# Mutating a nanobody against an Enhygromyxa salina DUF2849 protein

The target is a DUF2849 domain-containing protein from Enhygromyxa salina.

Target sequence: MKLWIITGSATESGAPIYLQTNNRWTHKLSAGHPIASEAERQSLLDAAKAQQRKVCDPYWIEVRRAELGHLAPVSLREKIRAEGPTISLVSTPFSSTTPASRPAAASA

Starting nanobody, numbered sequentially along the chain: EVQLVESGGGQVETGGSLRLSCQASGSTSSIELMAWFRQRPGKEREFVATIRIYSGETTYGSSVKGRFTISRDNAKSTVYLQMNSLKPEDTAVYYCYARLFYGFSWGQGTQVTVSS

Predicted complex (target, then binder):
Amino acid sequence: MKLWIITGSATESGAPIYLQTNNRWTHKLSAGHPIASEAERQSLLDAAKAQQRKVCDPYWIEVRRAELGHLAPVSLREKIRAEGPTISLVSTPFSSTTPASRPAAASA
Amino acid sequence: EVQLVESGGGQVETGGSLRLSCQASGSTSSIELMAWFRQRPGKEREFVATIRIYSGETTYGSSVKGRFTISRDNAKSTVYLQMNSLKPEDTAVYYCYARLFYGFSWGQGTQVTVSS
Repeated sequence: MKLWIITGSATESGAPIYLQTNNRWTHKLSAGHPIASEAERQSLLDAAKAQQRKVCDPYWIEVRRAELGHLAPVSLREKIRAEGPTISLVSTPFSSTTPASRPAAASA
Repeated sequence: EVQLVESGGGQVETGGSLRLSCQASGSTSSIELMAWFRQRPGKEREFVATIRIYSGETTYGSSVKGRFTISRDNAKSTVYLQMNSLKPEDTAVYYCYARLFYGFSWGQGTQVTVSS
């Protein structure tokens, strides 16, 4: 049985977000609402498109239940997007207040 | 990694027009979508317009639909926002945004001021 989740870019931050129940959103794909029906998938996508204050460019992705029952994306692209640098150490505060002697140092 | 630079902001009278530009540089082949957001004084950031780089499909925020047009020039790695019939409520800092294959990037913003 195929499962889906609604995702998009958070309007406030640009980071990936995943639809939960009651028009709530989470940054954690594993806490998203799995959808098993194409009719429900389309209905929830349409509802997400109306939430322009919360989400930008919503779309659905296929997910599966991994070992231990947590949700995981089927595609590598969406797995990287859910786990990627939006939650990494790239945003540490040291990079902007000391001499910016090289662009690569700005990542710190 | 992608850098975004906005330009074209400024002051204009009610009913006037402005054209914003956002030029992307760096790993621009990884860009899937570009968009404009804005932040009005005392308000949260809001979506203005999007364009999908592959398909050219566009979407618009309800408050700007019919007045603003997003377009792209892929050869220049640039998107534009044509803003017509401007209103004082359109006064905001406008931010360019890119969704990459596995990340995202913001520009620093350009001020648009619409006077009565």

Every structure and binding change here is computed, reflecting how a prediction model rates each variant's interface, and none is measured.

## Round 1: p.Tyr97Phe and p.Phe104Trp

Two CDR3 mutations, p.Tyr97Phe and p.Phe104Trp, are together predicted to strengthen binding. Phe97 gives up the tyrosine's hydrogen bonds to the target's Ser9 and Gly14 but still rests against both residues. Trp104 keeps the old contacts with target Gly14 and Ala15, reaches Pro16 and adds a hydrogen bond to the Ser13 backbone.

The larger ring plausibly covers this stretch of small residues better, though the pose shifts and neither mutation can be credited alone. This variant becomes the parent.

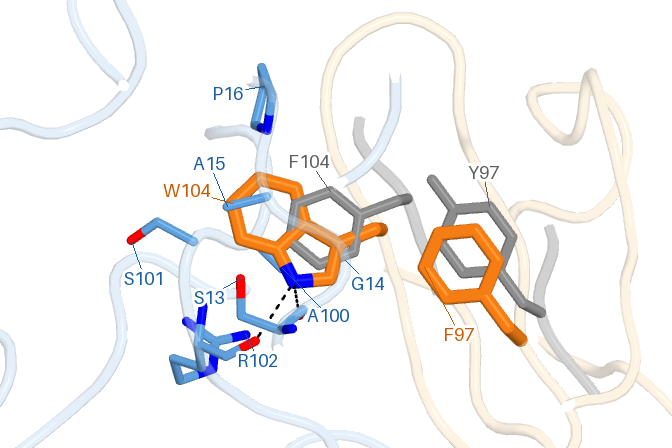
Mutations p.Tyr97Phe and p.Phe104Trp near target Ser13, Gly14, Ala15 and Pro16, with old side chains gray, new ones orange and target residues blue. Dashes in these pictures mark polar contacts in a single prediction; only those that persist from model to model count as bonds in the text.

## Round 2: p.Glu32Asp

With p.Glu32Asp in CDR1, predicted affinity is higher. The shorter acid keeps the salt bridge to the target's Arg77 while losing glutamate's packing against it. As the pose shifts, the nanobody's Arg45 gains hydrogen bonds to the backbone of target Glu12 and Thr97, plus contact with target Pro99. The benefit may come from this repositioning, and Asp32 is carried forward.

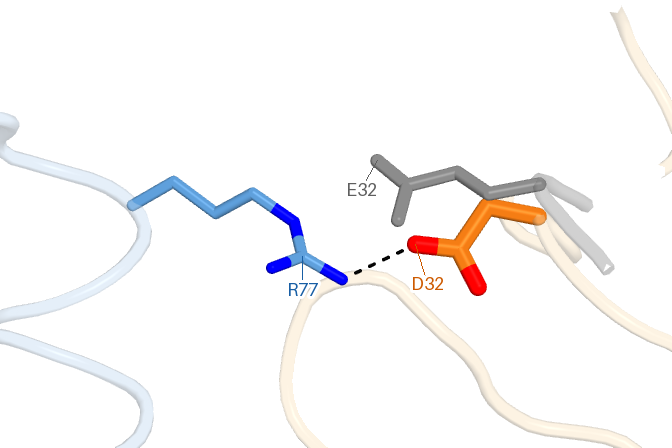
Mutation p.Glu32Asp beside target Arg77.

## Round 3: p.Asp32Pro

At the same position, p.Asp32Pro is predicted to weaken binding sharply. The model cannot place this variant reliably. Proline has no charge to pair with target Arg77 and also restricts the loop's backbone, and either could explain the drop. The parent keeps Asp32.

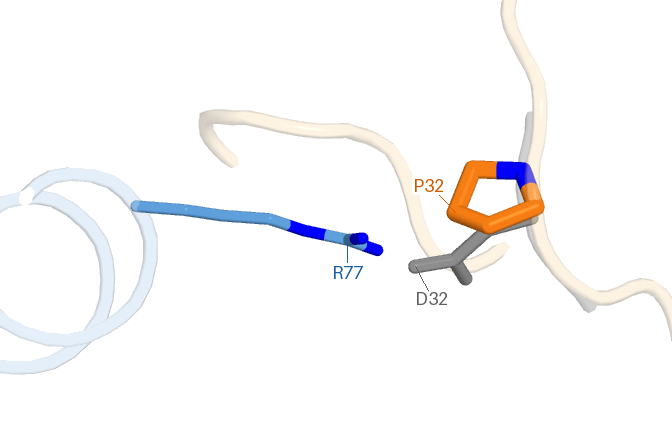
Mutation p.Asp32Pro with target Arg77.

## Round 4: p.Phe97Gln and p.Trp104His

The CDR3 pair p.Phe97Gln and p.Trp104His ranks far lower, with no dependable binding geometry. In the parent, Phe97 lies against target Ser9 and Gly14, while Trp104 covers Gly14 through Pro16 and also touches Ala100 and Arg102 in the target's tail. Both replacements are smaller and more polar, so lost nonpolar surface is a likely cause. Neither is kept.

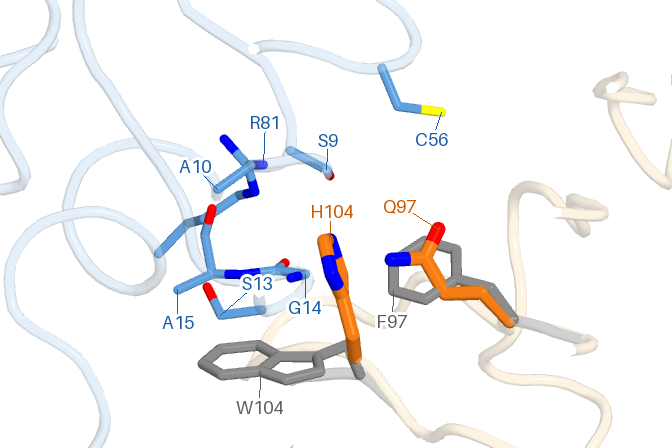
Mutations p.Phe97Gln and p.Trp104His, laid onto the parent's pose near target Ser9, Ser13, Gly14 and Ala15.

## Round 5: p.Phe97Leu

On its own, p.Phe97Leu is predicted to impair binding severely. Leucine makes no consistent contact where the ring met target Ser9 and Gly14. The pose shifts, bringing the nanobody's Phe47 against target Cys56, but its Arg45 and Tyr95 lose their contacts with the target's tail.

Being hydrophobic seems insufficient here. Glycine has no side chain, so a flat ring can lie close to its backbone in a way that branched leucine probably cannot. Phe97 stays.

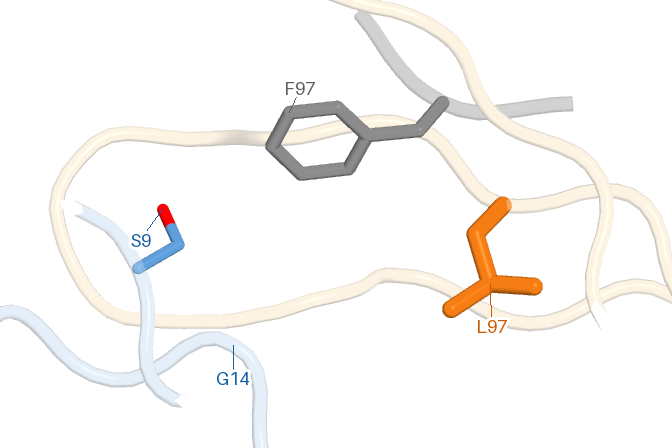
Mutation p.Phe97Leu beside target Ser9 and Gly14.

## Round 6: p.Leu33Ile and p.Arg99Ser

Carrying p.Leu33Ile in CDR1 and p.Arg99Ser in CDR3, the nanobody is predicted to bind much more weakly. Both original residues meet the target's Asp57, Leu33 through packing and Arg99 through a salt bridge. Serine removes that charge and isoleucine moves a branch closer to the backbone. The variant's placement is too uncertain to apportion blame, and the parent stands.

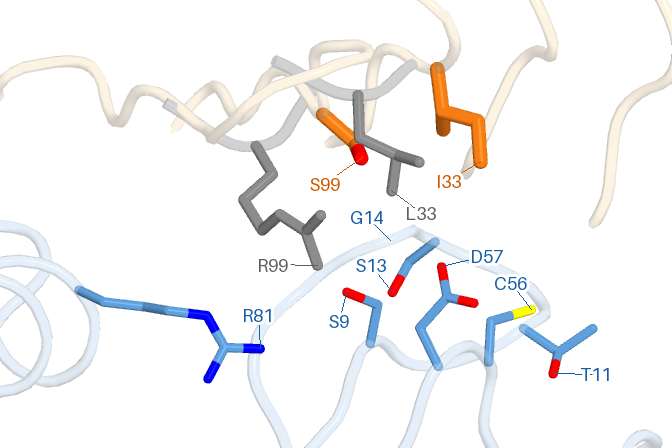
Mutations p.Leu33Ile and p.Arg99Ser near target Cys56, Asp57 and Arg81.

## Round 7: p.Thr50Ser and p.Gly103Ser

Combining p.Thr50Ser in CDR2 with p.Gly103Ser in CDR3 is predicted to improve binding. Ser50 only grazes target Cys56, as threonine did, and Ser103 has no lasting contact where glycine brushed target Arg102.

These local contacts do not explain the gain. The pose shifts, however, setting the nanobody's Phe47 against target Cys56 and its Tyr102 against target Arg77, at the cost of contacts from its Arg45, Ser62 and Tyr95. The effect may be indirect, and both serines enter the parent.

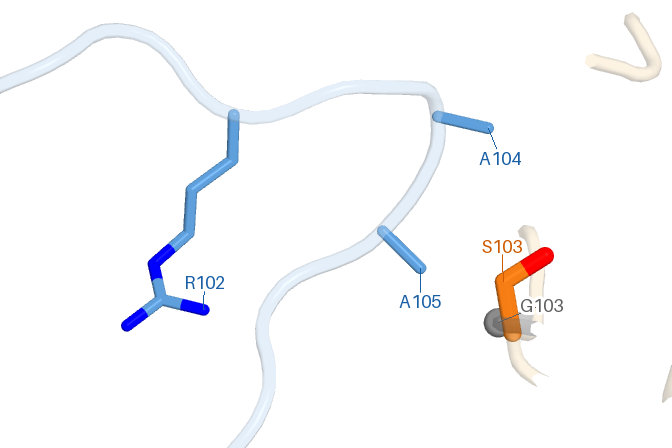
Mutation p.Gly103Ser near target Arg102, Ala104 and Ala105.

## Round 8: p.Arg99His and p.Phe101Trp

Predicted affinity is much lower with p.Arg99His and p.Phe101Trp in CDR3. The parent's Arg99 lies against target Asp57 and forms a salt bridge with it, while Phe101 leans on target Arg77. Histidine is shorter than arginine and mostly neutral, and tryptophan needs more room than phenylalanine. Either might matter, but no trustworthy pose emerges, and the pair is dropped.

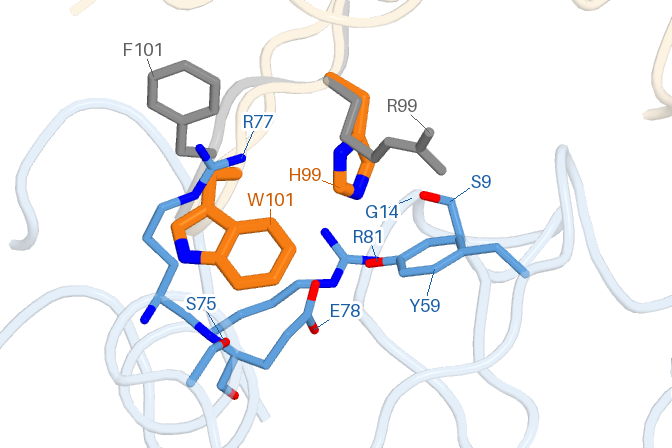
Mutations p.Arg99His and p.Phe101Trp, laid onto the parent's pose near target Tyr59, Arg77 and Arg81.

## Round 9: p.Arg99Gln and p.Phe101Gln

Introducing p.Arg99Gln and p.Phe101Gln is predicted to weaken binding greatly, and the model fails to settle on a complex. Glutamine can form hydrogen bonds, but it offers neither a charge for target Asp57 nor a ring for target Arg77. It would relieve the like-charge approach between the nanobody's Arg99 and the target's Arg81, which apparently does not compensate. The parent is unchanged.

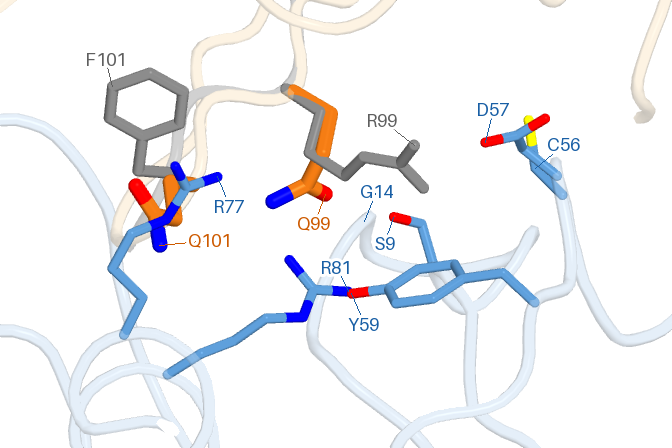
Mutations p.Arg99Gln and p.Phe101Gln, laid onto the parent's pose near target Asp57, Arg77 and Arg81.

## Round 10: p.Arg99Tyr and p.Tyr102Met

The variant with p.Arg99Tyr and p.Tyr102Met ranks far below the parent. Tyrosine at 99 is large but cannot make the salt bridge to target Asp57. Methionine replaces a ring that rested on Arg77 and Ile80 in a target helix. With the docking unresolved, this says little about Tyr102 alone, and both mutations are discarded.

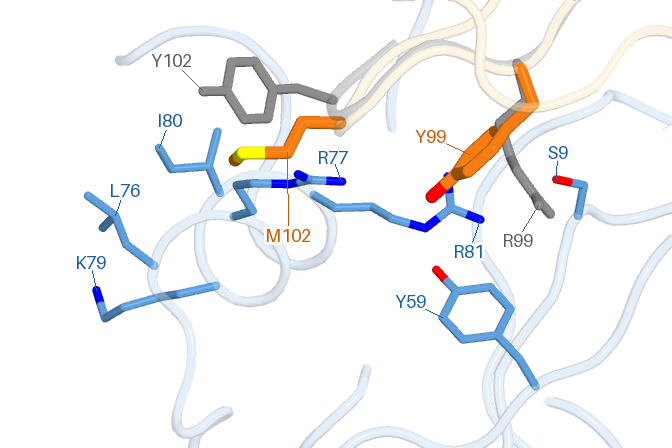
Mutations p.Arg99Tyr and p.Tyr102Met, laid onto the parent's pose near target Arg77, Ile80 and Arg81.

## Round 11: p.Leu33Gln

In CDR1, p.Leu33Gln is predicted to impair binding heavily. Gln33 preserves leucine's contact with target Asp57 and even adds a hydrogen bond to it. But the pose shifts, and the nanobody's Arg99 no longer packs against that aspartate.

A new hydrogen bond need not be a net gain, since both partners must give up water to form it. Leucine may also shelter the neighboring salt bridges better, and it remains in the parent.

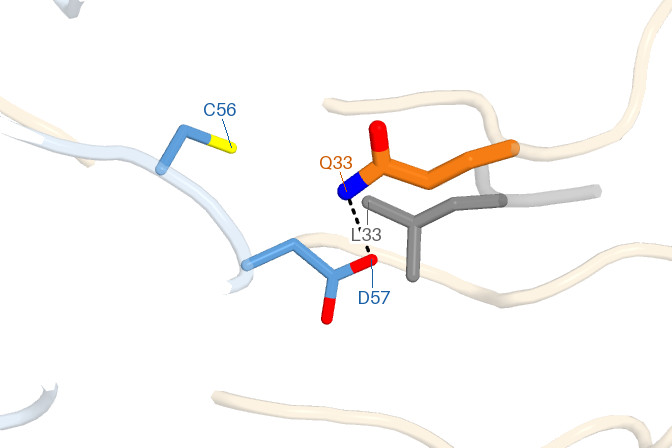
Mutation p.Leu33Gln beside target Cys56 and Asp57.

## Round 12: p.Arg99His

With p.Arg99His as its only mutation, the nanobody is predicted to bind far more weakly and cannot be docked with confidence. The histidine is therefore enough to produce the kind of drop seen in round 8. Serine, glutamine and tyrosine at this position also appear in much lower-ranked variants, which suggests that target Asp57 needs a long, positively charged partner here. Arg99 is retained.

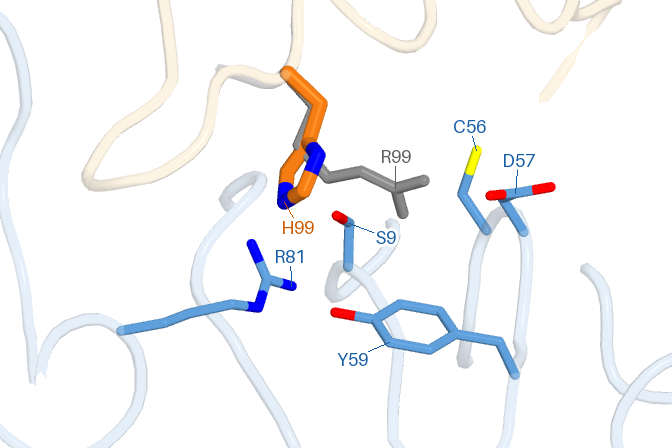
Mutation p.Arg99His, laid onto the parent's pose near target Cys56, Asp57 and Arg81.

## Round 13: p.Ser50Gly and p.Phe101Arg

Together, p.Ser50Gly and p.Phe101Arg lower predicted affinity steeply. Ser50 made only glancing contact with target Cys56, but glycine could loosen the backbone there. Arginine at 101 would put a positive charge where a ring met target Arg77. Repulsion is a reasonable guess, though there is no reliable structure to check it against. Neither mutation is adopted.

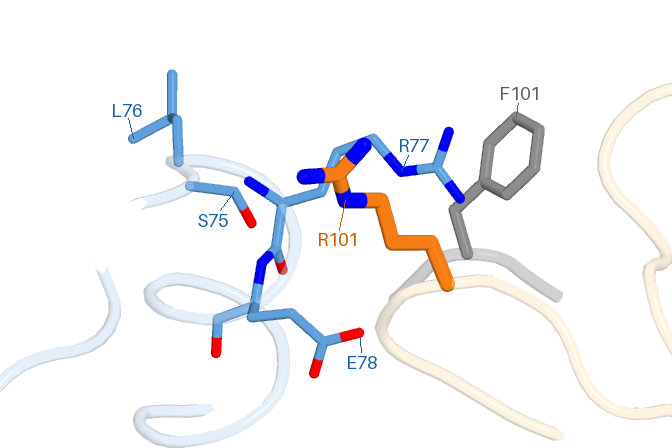
Mutation p.Phe101Arg, laid onto the parent's pose near target Leu76, Arg77 and Glu78.

## Round 14: p.Phe97Leu and p.Leu100Asp

Pairing p.Phe97Leu with p.Leu100Asp in CDR3 gives a design that ranks much lower. The nanobody takes up a different pose, and Leu97 again loses the contacts with target Ser9 and Gly14. Leu100 had brushed target Arg81, but Asp100 forms no steady contact despite its complementary charge. Since Leu97 alone was costly in round 5, the aspartate's own effect is unclear. The parent carries on.

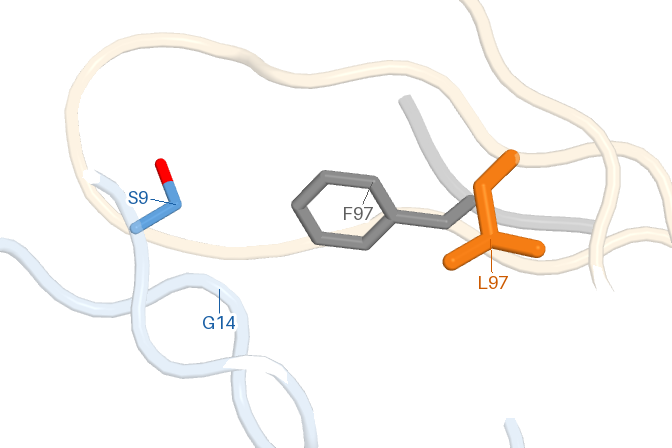
Mutation p.Phe97Leu with target Ser9 and Gly14.

## Round 15: p.Arg52Val and p.Phe97Asp

A large weakening of binding is predicted for p.Arg52Val in CDR2 with p.Phe97Asp, and their placement on the target is uncertain. Valine removes the other arginine that forms a salt bridge with target Asp57. Aspartate puts a small, charged group where a ring covered target Ser9 and Gly14. Either loss could be responsible, and both original residues stay.

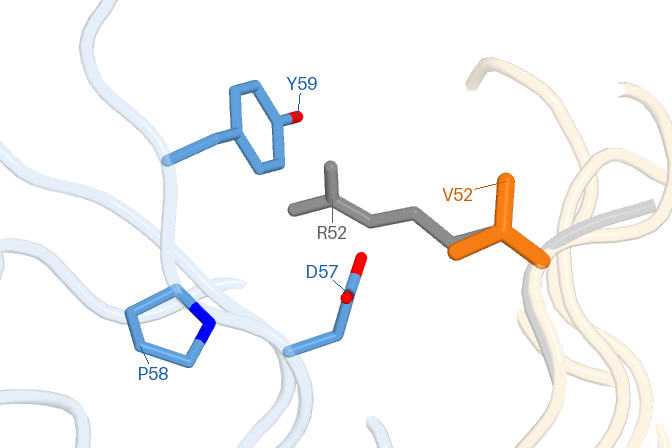
Mutation p.Arg52Val, laid onto the parent's pose near target Asp57, Pro58 and Tyr59.

## Round 16: p.Phe101Met and p.Ser103Asn

With p.Phe101Met and p.Ser103Asn, predicted affinity is essentially unchanged. The pose shifts, Met101 takes over the ring's contact with target Arg77, and Asn103 just reaches target Ser101. Arginine has a nonpolar stem, which may explain why a flexible hydrophobic side chain can serve here. With no clear gain, the parent is kept.

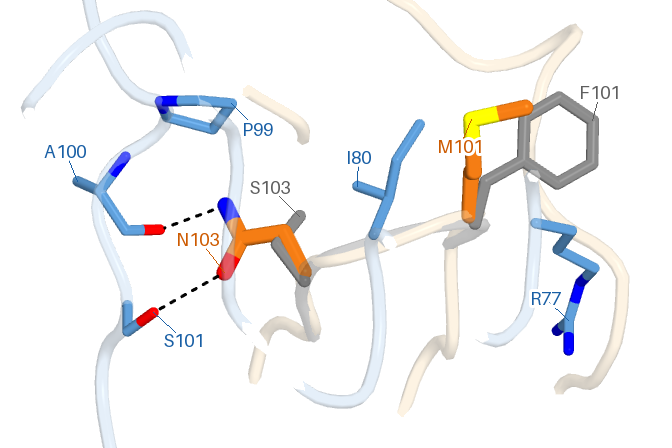
Mutations p.Phe101Met and p.Ser103Asn near target Arg77, Ile80 and Ser101, with the parent laid onto the new pose.

## Round 17: p.Phe101Leu and p.Ser105Arg

The CDR3 mutations p.Phe101Leu and p.Ser105Arg rank about level with the parent. Leu101 still meets target Arg77, and Arg105 touches target Ala100 where serine had no regular partner. The pose shifts and the nanobody's Tyr102 loses its contact with Arg77, so small gains and losses may cancel. The parent stays as it is.

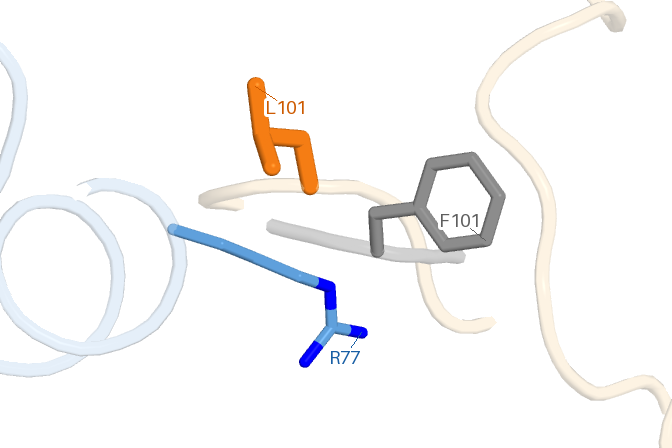
Mutation p.Phe101Leu beside target Arg77.

## What the target wants

The best design comes from round 7 and carries p.Glu32Asp, p.Thr50Ser, p.Tyr97Phe, p.Gly103Ser and p.Phe104Trp. It ranks far above the starting nanobody, and its interface is predicted with confidence.

Final sequence: EVQLVESGGGQVETGGSLRLSCQASGSTSSIDLMAWFRQRPGKEREFVASIRIYSGETTYGSSVKGRFTISRDNAKSTVYLQMNSLKPEDTAVYYCFARLFYSWSWGQGTQVTVSS

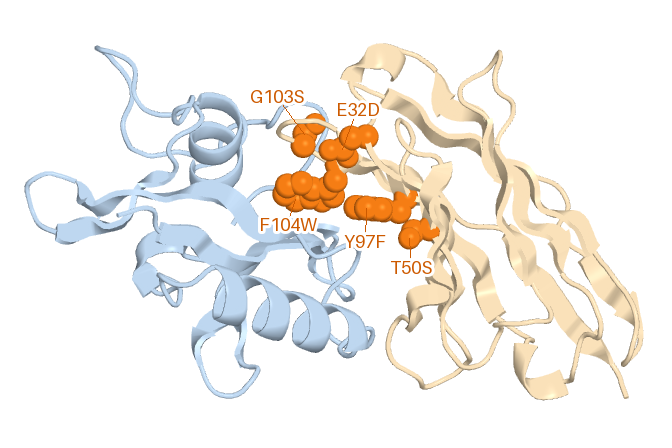
The whole final complex, with the target pale blue, the nanobody pale orange and side chains that differ from the start as orange spheres.

Around the target's Asp57, the predictions favor salt bridges from the nanobody's Arg52 and Arg99, with nonpolar Leu33 alongside. Single mutations support Arg99 and Leu33, while Arg52 is changed only as part of a pair.

Over the target's Ser9 and Ser13 through Pro16, they favor broad aromatic side chains: Phe97, Trp104 and the framework's Trp106, with both tryptophans hydrogen bonding to the Ser13 backbone. The nanobody's untested Phe37 and Phe47 cover target Cys56, and its Glu44 pairs with target Arg53.

The target's Arg77 and Ile80 take nonpolar contacts from the nanobody's Phe101 and Tyr102. Position 101 appears more forgiving, accepting methionine or leucine in paired mutations. Aspartate is the preferred residue of those tried at 32, although its salt bridge to Arg77 is not among the final contacts.

The predictions argue against removing Arg99's charge, giving up the ring at 97, or placing glutamine at 33 or proline at 32. Less certainly, they also disfavor a positive charge at 101, facing the target's Arg77.